Substitutions in a minibinder against bacterioferritin

The target is bacterioferritin.

Target sequence: MQGDPEIIEFLNEALTAELTAINQYFIHAKMCENWGYKRLAKHNYDESIDEMKDAEKVIERILYLDGVPNLQRLNSVLVGETVPEQHRLDLDLETAAVERYNRGVALAREKGDNGTAELLEHLLVGEEEHADWLESQLNVIEQVGLENYLSQHIHD

Starting binder sequence: DLHDARLIVLRLEERGLTLEELDRARAELHRIADDFYNRAKADGTLTEDERYFVMFFNINVDQQYHQIKKMIEAQ

This is the structural model for those sequences.
């Protein structure tokens, strides 16, 4: 199916952001593993895999619309040197993703591309869940202190 | 290990590379990923998560290759 060029460009913008998150969450997973925080390491690894699954769905939609997926573009991958910094940097990505998917849903509805809108709404809910988890972790760190928080994440 | 191979590319970027060294690193990283995939598939041990990881490992290698190549050529 020949898709709207603005929809295809939006999907490629989303793909670039997803590929960025894949790398950032993976690096944070390896850093947590190296530090011995195995529970956080597993969570970050699973989040990276979830972004890979989302990127695959976006690629498939671009191809369905007769677009070309842009796999060579990447935004800055930001690495946190501490767990709270990692959570903040990851929350920044998730917050941007929520804004982006809300904008994409509106664009898809305006263009009458309800299939893309449904996909983007599904992805949006996932990003909202990830952002909520990160916000709650930062609040827990503030309430119980970093050392107590980290002690809960050594064992997977 | 695929995770260690990815870190090798990042370390090469820090050292400064020629285009020839970059090409060899890319080829070696793809070979490592393909060997892992082929062994795990043949042994029946390939998980769905590992399939996704290999796919995006190869995409990421090509992304980093392209970025580093641009930096070298801009010099």
């Amino acid at each position: 199916m020949q898709g709207d060029p603005e929809i295809i460009e939006f999907l490629n913008e989303a793909l670039t952001a997803e590929l960025t998150a894949i790398n950032q969450y993976f690096i944070h997973a390896k850093m947590c593993e190296n530090w011995g925080y195995k529970r956080l390491a597993k969570h970050n690894y699973d989040e990276s895999i979830d972004e890979m699954k989302d990127a695959e769905k976006v690629i498939e939609r671009i191809l369905y619309l007769d677009g070309v997926p842009n796999l060579q573009r990447l935004n800055s991958v930001l690495v946190g040197e501490t767990v709270p910094e990692q959570h903040r940097l990851d929350l920044d990505l998730e917050t941007a993703a929520v804004e982006r998917y809300n904008r994409g849903v509106a664009l898809a509805r305006e263009k009458g591309d309800n299939g893309t809108a449904e996909l983007l709404e599904h992805l949006l809910v996932g990003e909202e869940e990830h952002a909520d988890w990160l916000e709650s972790q930062l609040n827990v760190i503030e309430q119980v202190g970093l050392e107590n928080y980290l002690s809960q994440h050594i064992h997977d | 290990d695929l995770h260690d191979a990815r870190l090798i590319v990042l370390r090469l970027e820090e050292r400064g590379l020629t285009l020839e060294e970059l090409d060899r690193a890319r080829a070696e990283l793809h070979r490592i990923a393909d060997d892992f995939y082929n062994r795990a598939k043949a042994d029946g041990t390939l998980t769905e998560d590992e399939r996704y990881f290999v796919m995006f490992f190869n995409i990421n290698v090509d992304q980093q290759y392209h970025q580093i190549k641009k930096m070298i050529e801009a010099q």

All structures and binding effects described here are computed predictions, and none is an experimental measurement.

The binder substitution M55→K is worth a look, because it greatly improves predicted binding. The starting design cannot be placed reliably on the target, whereas this variant docks with K55, on helix 3, forming a salt bridge to target E56. Methionine has no charge to offer that carboxylate, so the new pairing plausibly helps hold the helix in position. K55 is carried forward.

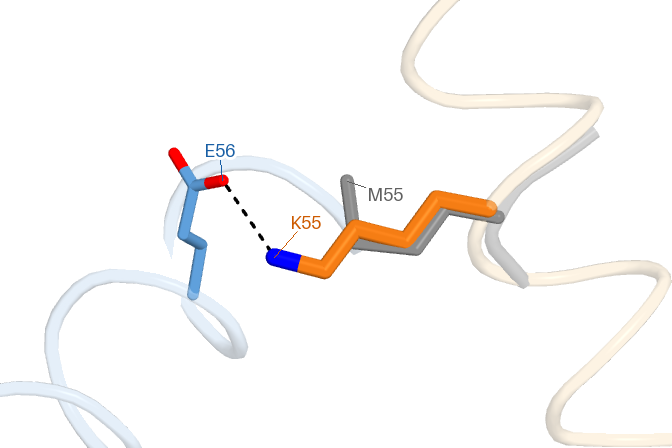
Binder M55→K beside target E56, with the old side chain in gray, the new one in orange and target residues in blue. Each close-up shows one of several predicted models, with close polar atoms joined by dashes; the text follows the consensus of the predictions, so the two can differ.

The next variant combines L10→M and D49→A, and predicted binding worsens. Binder L10, on helix 1, rests against target N23 and I27, but methionine finds no lasting partner. Binder D49, on helix 3, touches target I49 and pairs with target K53, though it also sits near the like-charged target D46. Alanine instead meets target F26 and Y45, with a backbone hydrogen bond to the latter. The binder shifts, gaining helix 3 contacts while its H3 and R6 leave target F26. Either substitution could be responsible, and neither is kept.

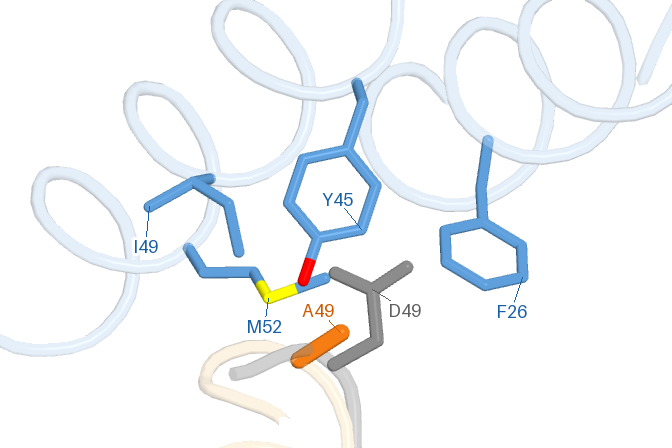
Binder D49→A with target F26, Y45, I49 and M52, the old binder overlaid on the new pose.

For Q64→Y with Q67→Y, predicted affinity falls far below that of the best design so far. Both helix 3 glutamines only graze a target loop, Q64 at target L74 and Q67 at target Q72 and L74. With two tyrosines, no dependable binding arrangement emerges. The rings may be too bulky for this edge, though such light contacts do little to explain the loss. Both glutamines stay.

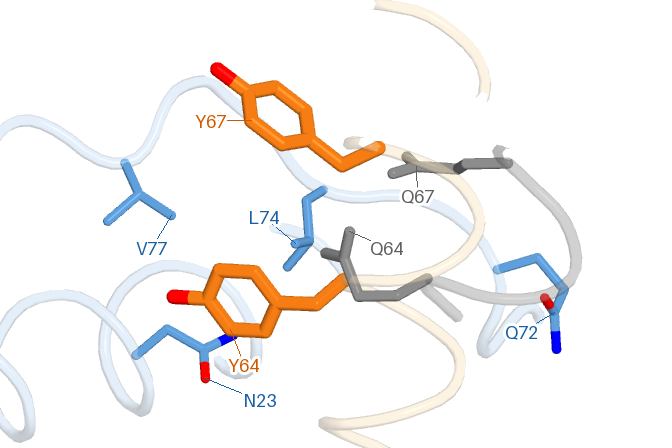
Binder Q64→Y and Q67→Y with target N23, Q72, L74 and V77.

H3→Q together with M71→Q probably strengthens binding, and by a large predicted margin. On helix 1, H3 lies against target F26 and Y45. Glutamine keeps the F26 contact and adds a hydrogen bond to target K30, while binder L10 now also reaches target F26. Binder position 71, on helix 3, has no persistent contact before or after. The contacts point to position 3, but the two effects are not separated. Both substitutions are carried forward.

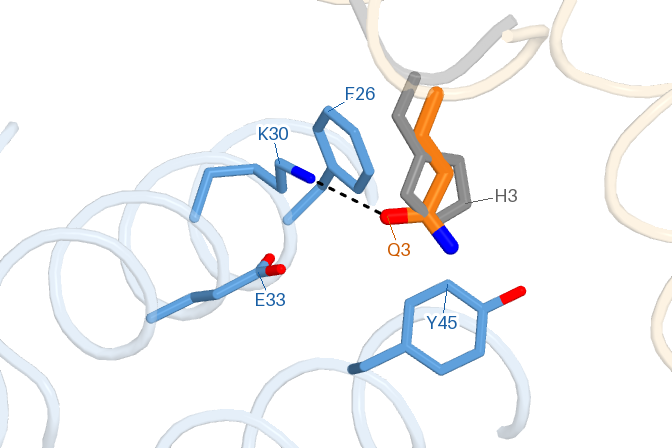
Binder H3→Q with target F26, K30, E33 and Y45.

D4→W with L10→Q merits a look, because it severely impairs predicted binding. Binder D4, on helix 1, has no regular target partner, while L10 covers target N23, F26 and I27. The variant no longer docks convincingly. Losing leucine's nonpolar surface is a plausible cause, although the large tryptophan may contribute. The pair is dropped.

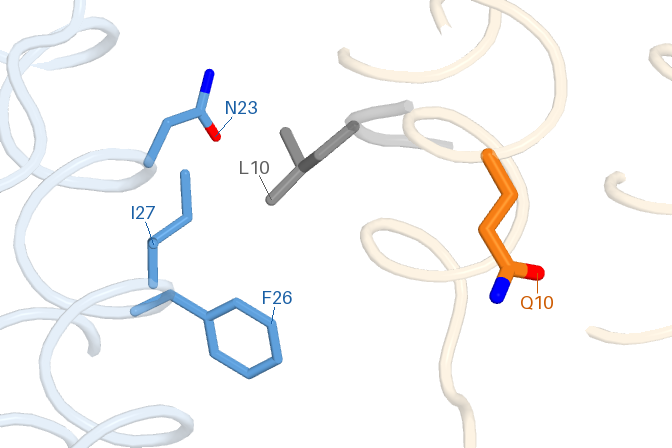
Binder L10→Q with target N23, F26 and I27, the variant overlaid on the earlier design's pose.

The substitutions examined here are L10→R and R51→N, and modelled binding worsens sharply. The first puts a long, charged side chain where leucine meets target N23, F26 and I27. The second removes a helix 3 salt bridge to target E56. The resulting complex is too uncertain to read contacts from, and either loss could matter. L10 and R51 remain.

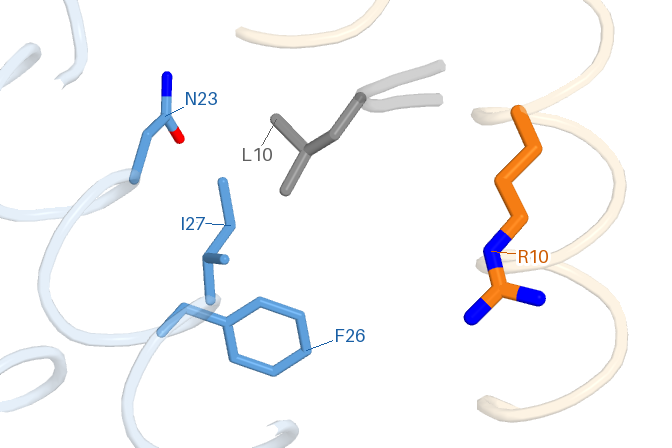
Binder L10→R with target N23, F26 and I27, the variant superimposed on the earlier design's pose.

For Q3→D with R6→Y, predicted affinity improves on the best design so far. Aspartate lies against target F26 and K30 and turns the hydrogen bond with that lysine into a salt bridge. One turn along helix 1, tyrosine preserves arginine's hydrogen bond to target N23 and its contact with target F26, where an aromatic ring may fit better. Binder N60 gains a hydrogen bond to target N23 and binder Q63 gains one to the backbone of target R73, while binder L10 leaves target F26. This variant alone cannot divide the credit. Both substitutions are carried forward.

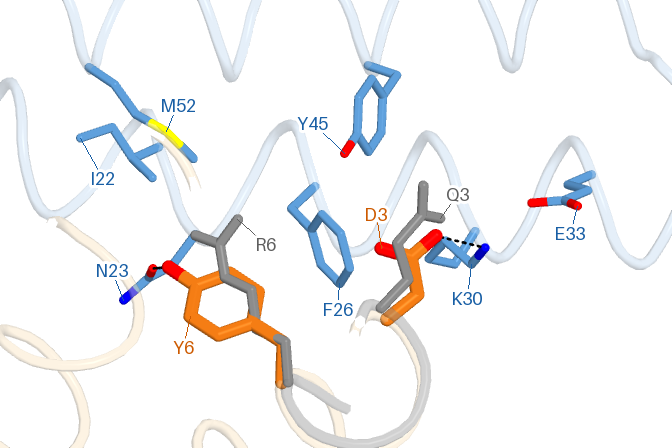
Binder Q3→D and R6→Y with target I22, N23, F26, K30, E33, Y45 and M52.

E13→G with R24→A is expected to make little difference to binding. These positions, on helices 1 and 2, make no sustained contact with the target in either form, which may be why they tolerate losing their charges. The best design so far is unchanged.

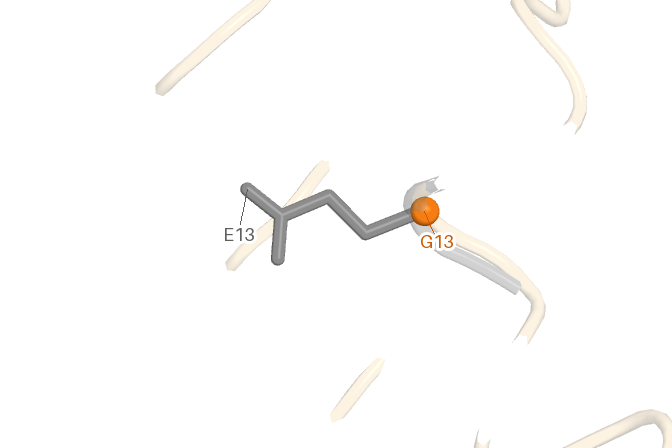
Binder E13→G, with no target residue near enough to draw.

D3→Q with D43→E is worth noting, because it leaves predicted binding about where it is. Glutamine trades the salt bridge to target K30 for a hydrogen bond and touches target F26 and Y45, while binder L10 regains target F26. These changes may offset one another. Binder position 43, on helix 2, engages nothing on the target with either acid. Neither substitution is adopted.

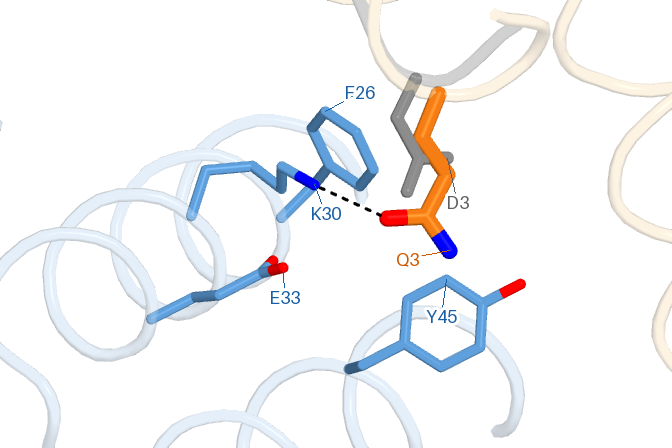
Binder D3→Q with target F26, K30, E33 and Y45.

Here the substitution is L10→Q alone, and predicted binding becomes much weaker. Glutamine still touches target I27 and forms hydrogen bonds to target N23, including its backbone. Those bonds apparently do not repay the loss of leucine's hydrophobic packing and the cost of taking an amide out of water. This fits the earlier variants at position 10, and shows that extra hydrogen bonds need not improve a design. L10 stays.

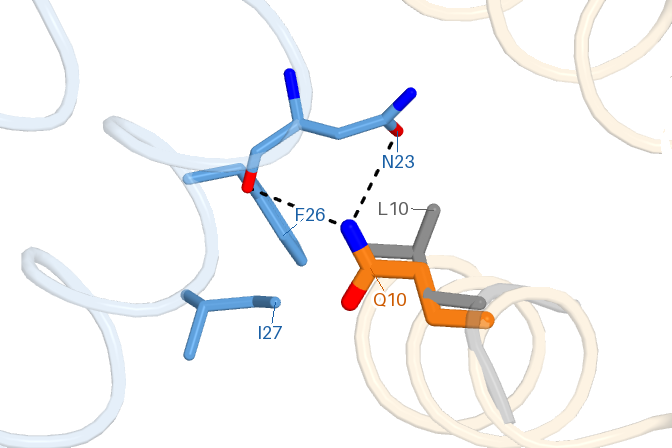
Binder L10→Q with target N23, F26 and I27.

For D3→Q with I68→T, computed affinity is roughly level with the best design so far. Binder Q3 again lies on target F26 and Y45 and hydrogen bonds to target K30. Position 68, on helix 3, has no stable target contact as isoleucine or threonine. A neutral polar partner seems enough for the lysine, but the variant is not kept.

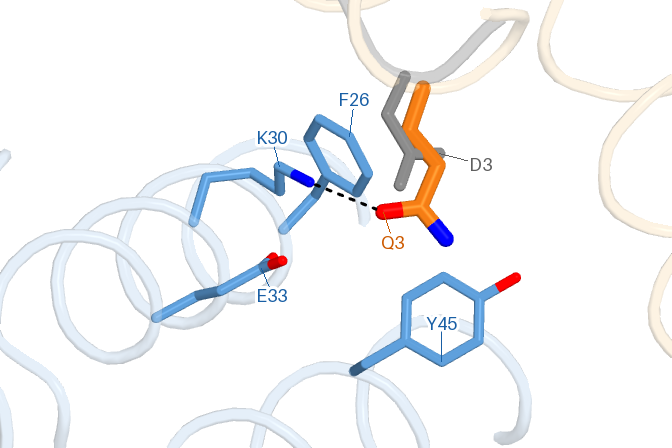
Binder D3→Q beside target F26, K30, E33 and Y45.

N60→Q probably has little effect on binding, as modelled. The longer amide on helix 3 keeps the hydrogen bond to target N23. Binder Q63 loses its bonds to the backbone of target L71 and R73, while binder D3 gains one to target Y45, perhaps in compensation. N60 is retained.

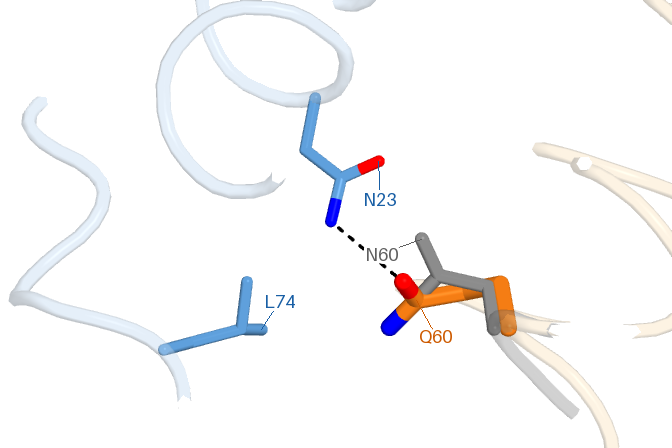
Binder N60→Q with target N23 and L74.

F56→Y with N60→Q deserves a look, because it impairs predicted binding. Binder F56, on helix 3, sits in a largely nonpolar patch formed by target L19, I22, M52, A55, E56 and I59. Tyrosine hydrogen bonds to the backbone of target M52 and E56 but no longer packs against target E56 or I59. Binder Q60 now only brushes target N23 and L74. Binder F53 loses target Y45, and binder Q63 trades its backbone partners, target L71 and R73, for target Q72. Since N60→Q alone is tolerated, the added hydroxyl is the likelier cause, though the two may interact. Both are dropped.

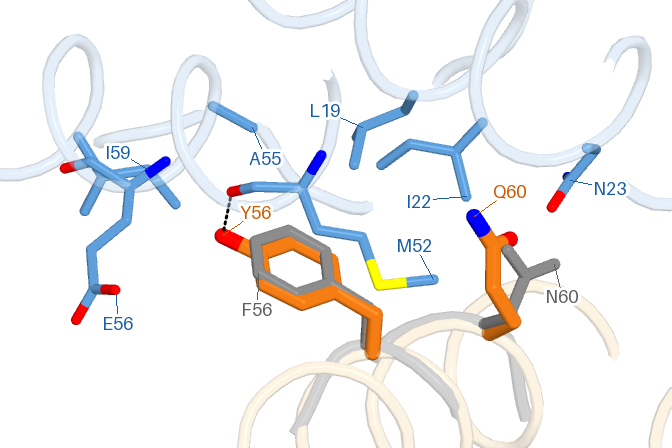
Binder F56→Y and N60→Q with target L19, I22, N23, M52, A55, E56 and I59.

The substitution considered now is D43→E by itself, and predicted binding holds. Neither side chain has a lasting target contact. This suggests that D3→Q was also close to neutral when the two were paired, and so that R6→Y may account for the gain it shared with Q3→D. D43 stays.

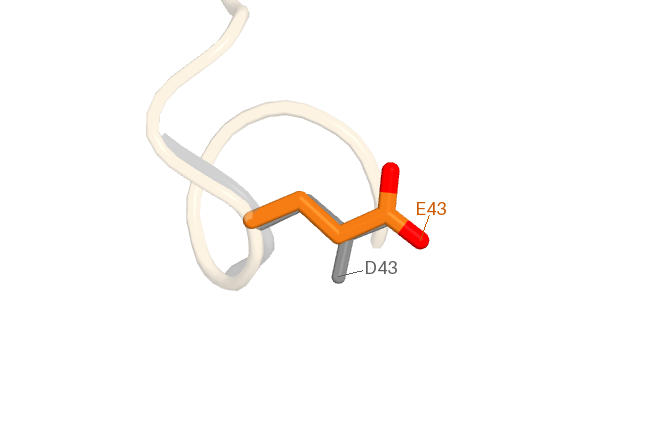
Binder D43→E, with no target residue close enough to show.

For L7→E with K55→M, predicted affinity drops steeply from the best design so far. Binder L7, on helix 1, leans on target F26 and K30, and glutamate keeps only the lysine contact. Methionine at 55 touches target E56 but cannot form the salt bridge, and binder F56 loses its contact with that residue. The first variant supports a role for K55, but lost packing at position 7 may add to the damage. Neither substitution is kept.

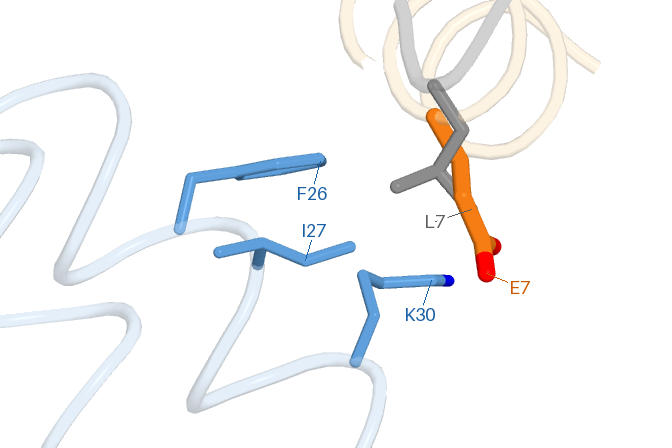
Binder L7→E with target F26, I27 and K30.

D3→Q with D34→S is predicted to make no real difference to binding. Glutamine once more contacts target F26 and Y45 and replaces the salt bridge to target K30 with a hydrogen bond. Binder position 34, on helix 2, has no consistent target partner either way. Binder Q63 loses its bond to the backbone of target R73 without evident cost. The variant is not adopted.

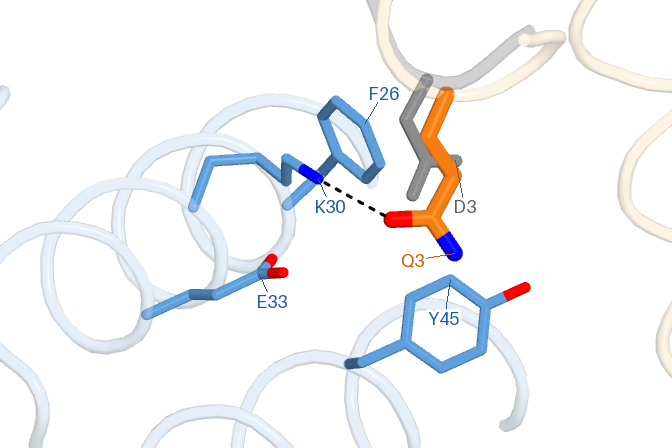
Binder D3→Q among target F26, K30, E33 and Y45.

The best design overall carries H3→D, R6→Y, M55→K and M71→Q. It has a confidently modelled interface and is predicted to bind far better than the start.

Final binder sequence: DLDDAYLIVLRLEERGLTLEELDRARAELHRIADDFYNRAKADGTLTEDERYFVKFFNINVDQQYHQIKKQIEAQ

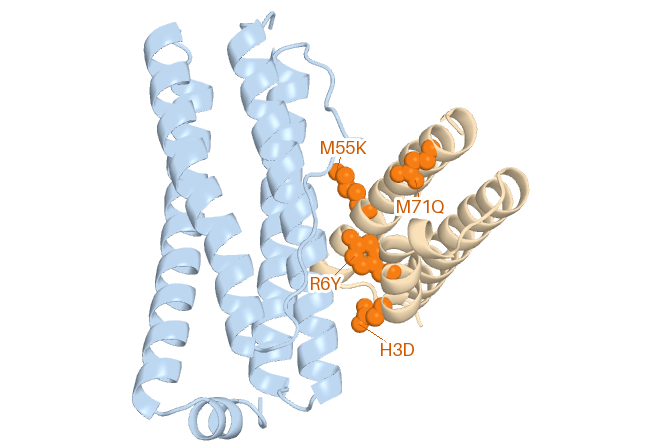
The whole final complex, with the target in pale blue, the binder in pale orange and side chains that differ from the start as orange spheres.

The predictions favor a binder that covers the target's nonpolar helical surface with helices 1 and 3. On helix 3, F56 fills the patch around target L19, I22, M52 and I59, and binder F53 spans target F26, Y45, I49 and M52. Complementary charges flank these rings. The best supported is binder K55 opposite target E56, while binder D49 pairs with target K53. Binder Y52 lies across target M52, K53 and E56 and hydrogen bonds to the last. Either amide at binder position 60 can serve target N23, and binder I59, Q63 and H66 meet the target loop from L71 to L74.

On helix 1, the predictions favor aspartate or glutamine at position 3 for target K30, tyrosine at 6 for target N23 and F26, and leucines at 7 and 10 for target F26 and I27. They argue most directly against glutamine at 10 and methionine at 55. On the evidence of paired substitutions only, they also disfavor methionine or arginine at 10, glutamate at 7, alanine at 49, tyrosine at 56, and tyrosines at 64 and 67. The substitutions tried at binder positions 13, 24, 34, 43 and 68, which lack steady target contacts, offer no predicted gain.